# Refining a nanobody against a DUF3368 protein

The target is a bacterial DUF3368 domain-containing protein.

Target sequence: MTDKGIVVNTSPWIALSICGQIPLLEKLYTDVCVPLHVKEEIMAGGRKSFGVYELETCEWVRIEKVHDIEKIKLLYELEQGEAEVIILAKEKGIQHVLIDEKIARLQAKVLGLKVIGTLGVLLMAKKKGLLNSIKPAIAKILGNGIWIRDEIVVGILQDAGEE

Starting nanobody, numbered sequentially along the chain: QVQLQESGGGLEQAGDSLRLSCAASGLPFDIYAMGWFRQAPGKEREFVAYINWDGDDTYYTNSVKGRFTISRDNAKNTVYLQMNSLKPEDTAVYYCARVQGGGPRGSEGNYAYWGQGTQVTVSS

The structures and binding effects described here are all computed predictions, not measurements.

## CDR1 and the target helices

Step 1 changes the nanobody's Tyr32 to Gly. This CDR1 tyrosine rests against target Leu142 and hydrogen-bonds to target Asp150. Computed binding goes down, so the starting design remains the baseline, the best design so far. The variant has no reliable bound structure, probably because glycine offers neither a ring for packing nor a hydroxyl group.

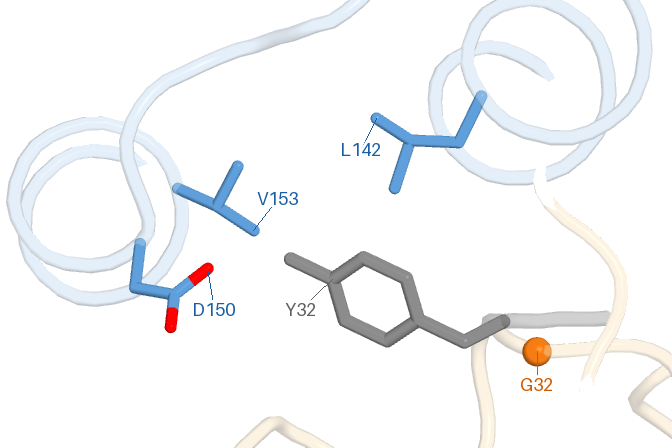
Tyr32 to Gly, with the old side chain in gray, the new residue in orange, and target Leu142, Asp150 and Val153 in blue. Here and below, any dashes link polar atoms that lie close in one sampled model; a bond that most other predictions lack is treated as absent in the text.

Step 2 combines Leu27 to Ser, Tyr32 to Glu and Gly101 to Glu. Beyond the tyrosine's contacts, Leu27 grazes target Val154, and Gly101 in CDR3 grazes target Gly145. The combination is predicted to be very harmful, and its placement becomes uncertain. Glu32 may be repelled by target Asp150, although the three effects cannot be separated.

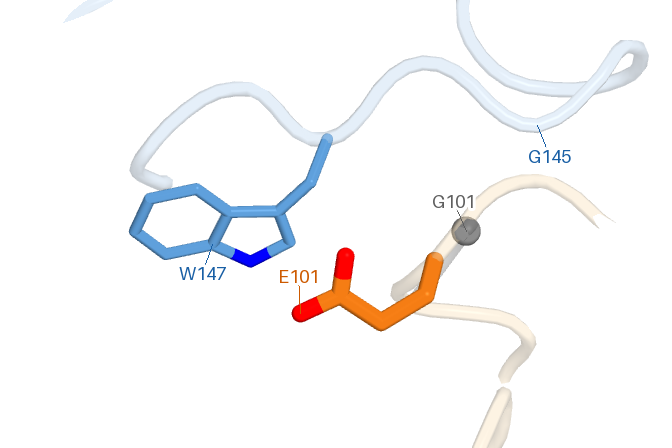
Gly101 to Glu, overlaid on the baseline pose near target Gly145 and Trp147.

Step 3 changes Asp30 to Trp. The aspartate lies against target Lys135 and forms a salt bridge with it. This variant underperforms badly in silico, with no well-defined complex. The lysine likely favors a compact, negatively charged partner, and tryptophan is bulky and neutral.

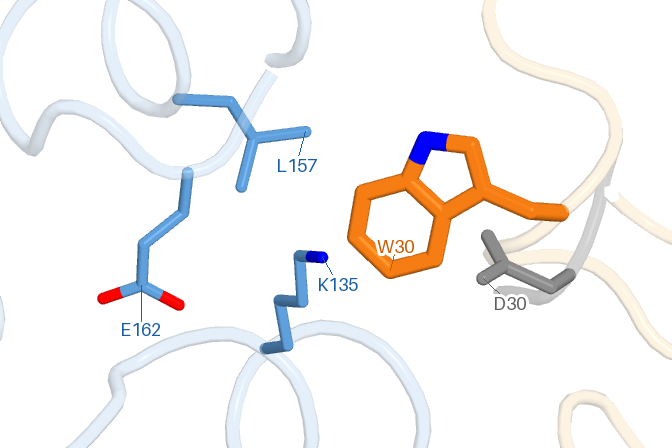
Asp30 to Trp, with target Lys135, Leu157 and Glu162.

Step 4 changes Ile31 to Asp, replacing a side chain nestled among target Lys135, Ala139 and Leu142. Computed binding falls sharply, and no dependable pose emerges. This patch is largely hydrocarbon, including the stem of the lysine, so an aspartate would presumably lose its surrounding water with little compensation.

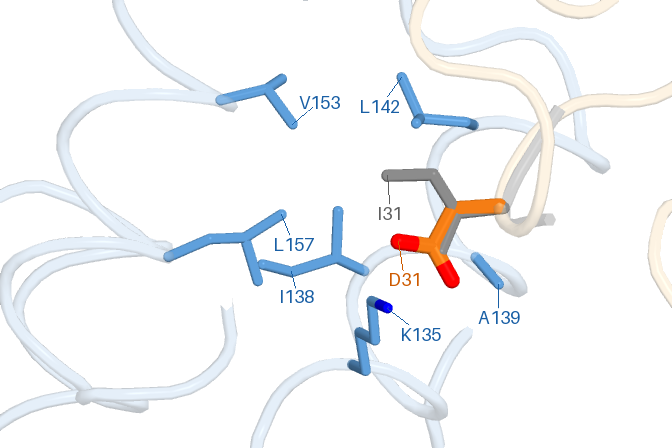
Ile31 to Asp, overlaid on the baseline pose among target Lys135, Ile138, Ala139 and Leu142.

## Outer CDR3 and the contacts around target Asp150

Step 5 changes Ser107 to Asp, at a CDR3 position with no lasting target contact. The variant outperforms the starting design in silico and becomes the baseline. Asp107 makes no steady contact either, but Trp53 in CDR2 now meets target Pro136. The effect may be indirect; the contacts do not show how it arises.

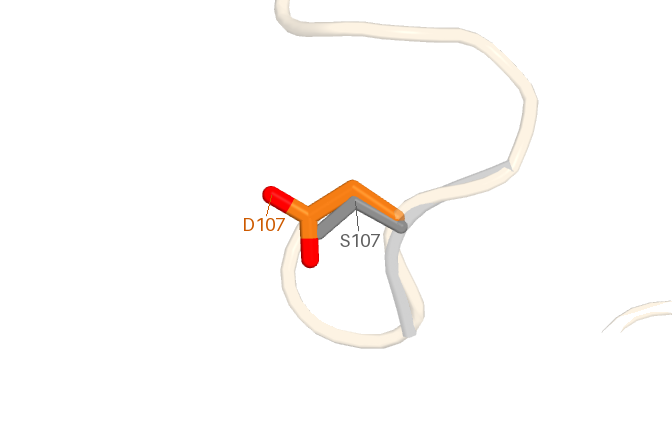
Ser107 to Asp, with the earlier nanobody overlaid on the new pose and no target residue close enough to draw.

Step 6 makes three substitutions: Leu27 to Asp, Asp30 to Gly and Arg98 to Glu. In the new baseline, Leu27 touches target Asp150, Arg98 forms a salt bridge with that same residue, and Asp30 pairs with target Lys135. Predicted binding drops steeply, leaving no trustworthy arrangement. Both salt bridges lose their nanobody partner while new acidic groups approach an acidic target residue, a plausible combined cause.

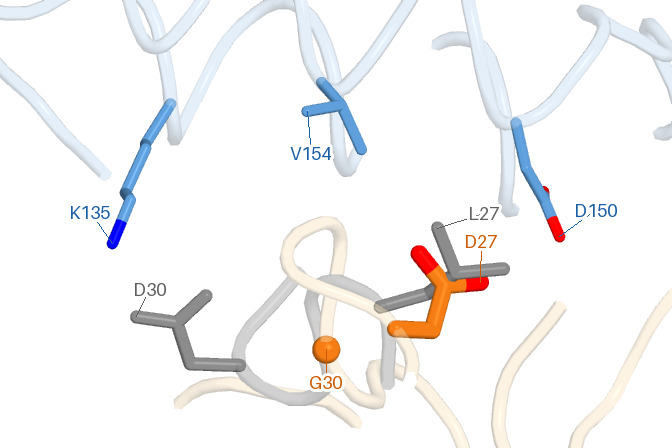
Asp30 to Gly and Leu27 to Asp, overlaid on the baseline pose with target Lys135, Asp150 and Val154.

Step 7 changes Gly106 to Asp, where the glycine has no regular contact with the target. The substitution is predicted to be harmless but brings no clear gain, and is not kept. Asp106 also stays out of the interface. Extra negative charge in this loop is apparently not enough by itself to help.

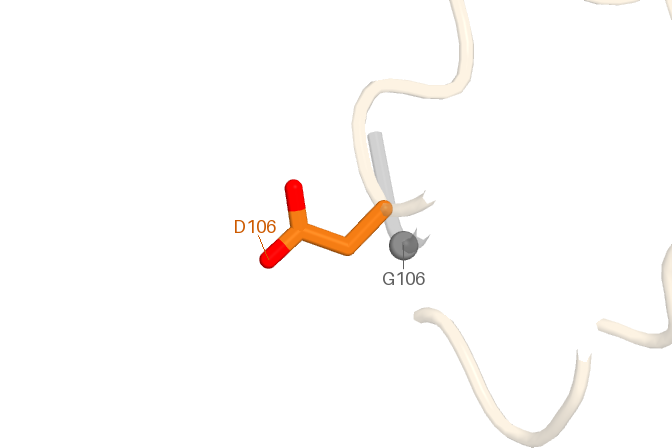
Gly106 to Asp, with no target residue near enough to show.

Step 8 joins Ile31 to Leu, Arg98 to Phe and Tyr113 to Arg. Ile31 sits against target Lys135, Ile138, Ala139 and Leu142, while Arg98 and Tyr113 hold target Asp150 by a salt bridge and a hydrogen bond, respectively. In silico, the variant greatly underperforms the baseline and cannot be placed reliably. Disrupting that polar pair may matter, as may leucine's different branching.

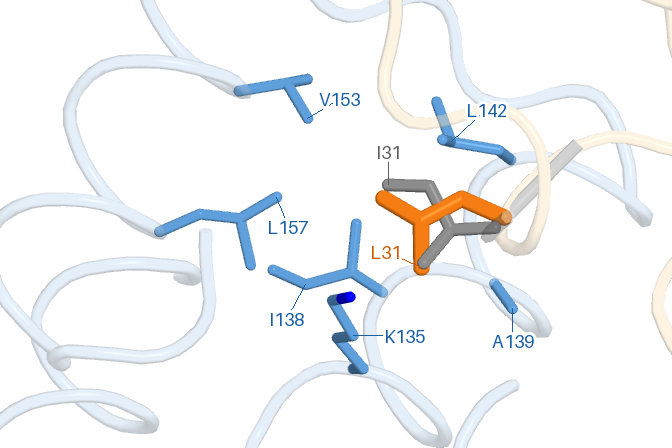
Ile31 to Leu, facing target Lys135, Ile138, Ala139 and Leu142.

Step 9 combines Pro28 to Leu, Ile31 to Met and Arg98 to Ile. Pro28 contacts target Val154 and Leu157, Ile31 occupies its nonpolar patch, and Arg98 pairs with target Asp150. Computed binding goes far down, with no settled pose. All three replacements are hydrophobic, suggesting that nonpolar bulk here does not make up for lost shape or charge complementarity.

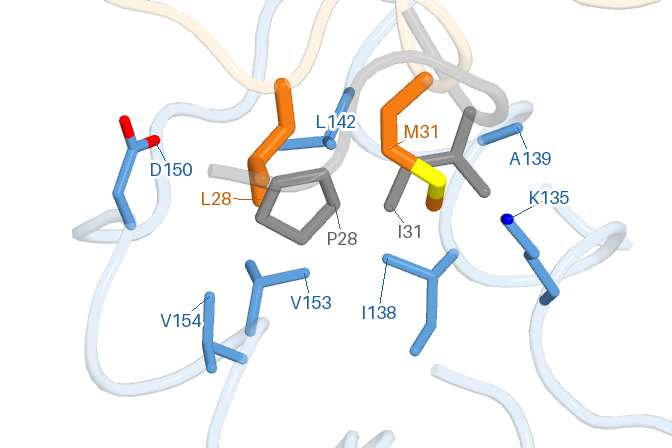
Ile31 to Met and Pro28 to Leu, with target residues including Ile138, Leu142 and Val154.

## The target loop at Trp147 and the neighboring helices

Step 10 introduces Ala33 to Gly, Val99 to Ala and Gly101 to Thr. Neither Ala33 nor Val99 steadily contacts the target, and Gly101 only brushes target Gly145. The set is predicted to be helpful, and all three substitutions enter the baseline. Thr101 lies against target Gly145 and Trp147, Gly102 gains a backbone-to-backbone hydrogen bond with target Leu142, and Tyr113 now also packs against target Asp150. Threonine plausibly fills space beside the target loop, though the two smaller residues may contribute by letting CDR3 settle.

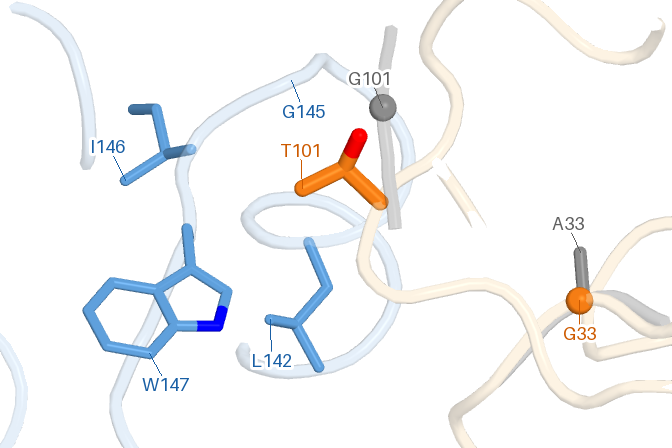
Gly101 to Thr and Ala33 to Gly, with target Leu142, Gly145, Ile146 and Trp147.

Step 11 changes Pro28 to Val, where the proline now leans on target Leu157 alone. Computed binding goes up, and Val28 is carried forward. Valine touches the same leucine, so the contacts do not explain the gain. A closer fit or a less constrained CDR1 backbone could be responsible.

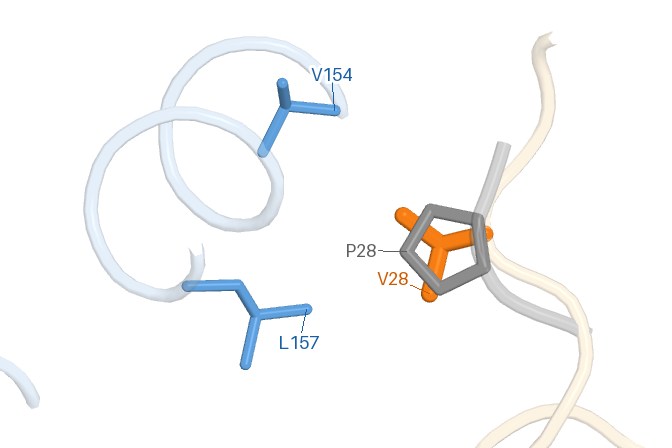
Pro28 to Val, beside target Val154 and Leu157.

Step 12 combines Asp30 to Trp, Ile31 to Ser and Trp53 to Val. The original residues cover one target helix: Asp30 pairs with Lys135, Ile31 reaches from there to Leu142, and Trp53 covers Pro136 and Ala139. The predicted harm is large, and the binding geometry is unresolved. Trp30 was damaging alone in step 3, so the result says little about the other two substitutions.

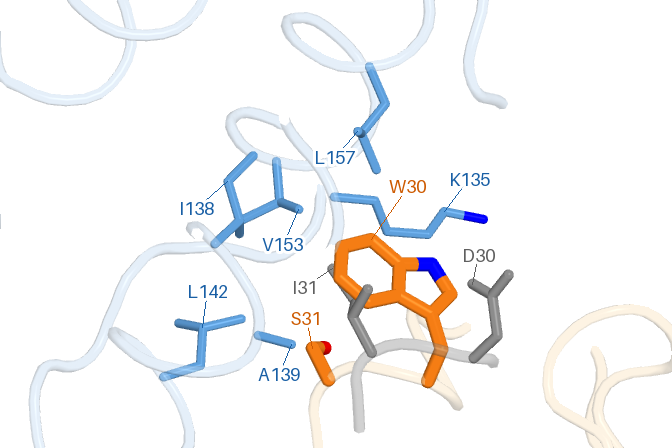
Ile31 to Ser and Asp30 to Trp, with target Lys135, Ile138, Ala139 and Leu142.

Step 13 changes Val28 to Arg, Thr101 to Leu and Tyr113 to Lys. Val28 contacts target Leu157, Thr101 meets target Gly145 and Trp147, and Tyr113 hydrogen-bonds to target Asp150. The variant underperforms by a wide margin in silico and lacks a credible pose. A charge beside a leucine, crowding at the loop and loss of the tyrosine could each contribute.

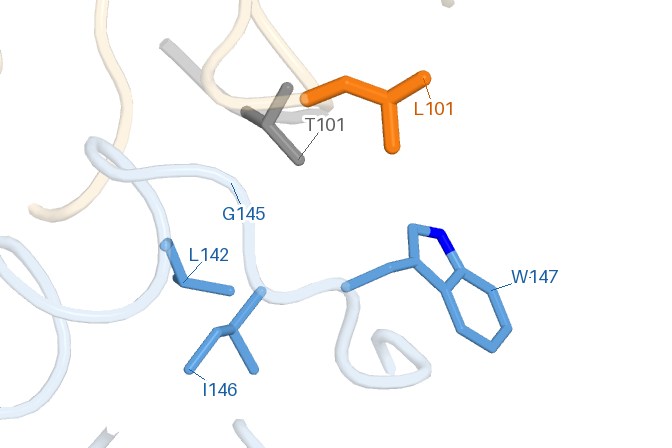
Thr101 to Leu, near target Leu142, Gly145, Ile146 and Trp147.

Step 14 changes only Thr101 to Val, exchanging a hydroxyl for a methyl in the side chain that touches target Gly145 and Trp147. Predicted binding goes down, and threonine stays. Valine keeps both contacts, but neighboring Gln100 loses its hydrogen bond and packing with target Trp147. Because the two side chains are similar in shape, the hydroxyl probably helps maintain the local arrangement of CDR3.

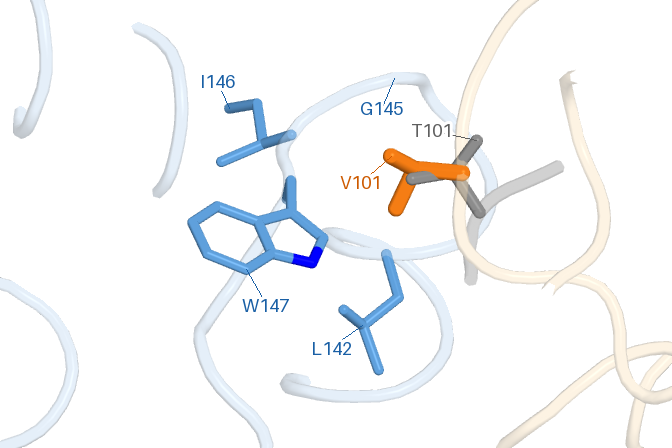
Thr101 to Val, alongside target Leu142, Gly145, Ile146 and Trp147.

## Side chains and backbone around target Leu142

Step 15 changes Tyr32 to Arg. In this baseline, the tyrosine's one steady contact is with target Leu142. Computed binding declines severely, and the modelled placement is unreliable. Together with step 1, this suggests that the leucine favors a broad aromatic surface, which neither glycine nor a flexible, charged chain supplies.

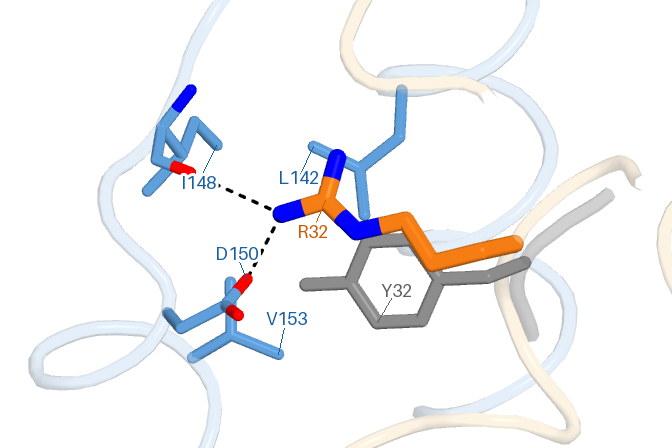
Tyr32 to Arg, with target Leu142, Ile148, Asp150 and Val153.

Step 16 combines Thr101 to Gly, Gly102 to Tyr and Tyr113 to His. Thr101 rests on the target loop, Gly102 bonds to the backbone of target Leu142, and Tyr113 engages target Asp150. The set is predicted to be strongly harmful, yielding no convincing complex. Glycine removes the threonine's packing surface, tyrosine may distort the backbone at 102, and histidine may fall short of the aspartate, but none is tested alone.

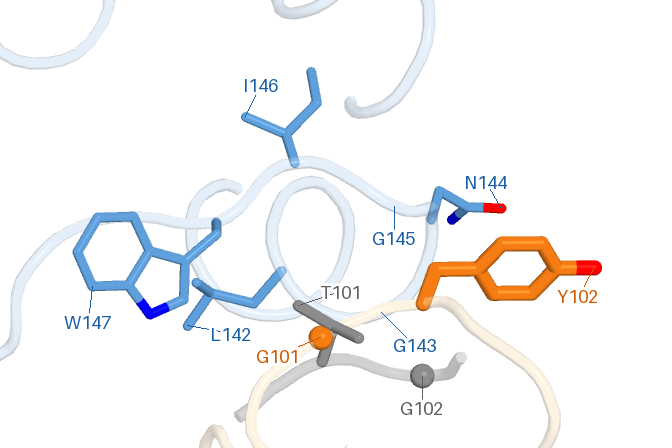
Gly102 to Tyr and Thr101 to Gly, beside the target segment from Leu142 to Trp147.

## What the target wants from a binder

The best design is the baseline reached in step 11, which far outperforms the starting nanobody in silico. It carries Pro28 to Val, Ala33 to Gly, Val99 to Ala, Gly101 to Thr and Ser107 to Asp, and its interface is predicted with confidence.

Final sequence: QVQLQESGGGLEQAGDSLRLSCAASGLVFDIYGMGWFRQAPGKEREFVAYINWDGDDTYYTNSVKGRFTISRDNAKNTVYLQMNSLKPEDTAVYYCARAQTGGPRGDEGNYAYWGQGTQVTVSS

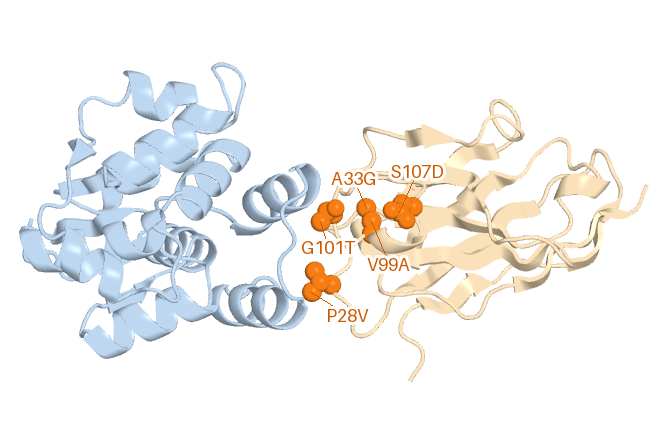
The final complex, with the target in pale blue, the nanobody in pale orange and side chains that differ from the start as orange spheres.

The predictions favor closely fitted nonpolar contacts on the target helices: nanobody Val28 on Leu157, Ile31 among Ile138, Ala139 and Leu142, aromatic Tyr32 on Leu142, and Trp53 over Pro136 and Ala139. They also favor complementary partners for the flanking charges, with Asp30 for target Lys135, and Arg98 and Tyr113 for target Asp150. At the loop, small, polar Thr101 accompanies Gln100 against target Trp147, while Gly102 supplies a backbone hydrogen bond. Asp107 is favored despite lying outside the interface.

Single substitutions argue against a bulky neutral residue at nanobody position 30, an acid at 31, loss of the ring at 32 and loss of the hydroxyl at 101. Replacing Trp53, Arg98, Gly102 or Tyr113 also looks risky for predicted binding, although that evidence comes only from combined substitutions.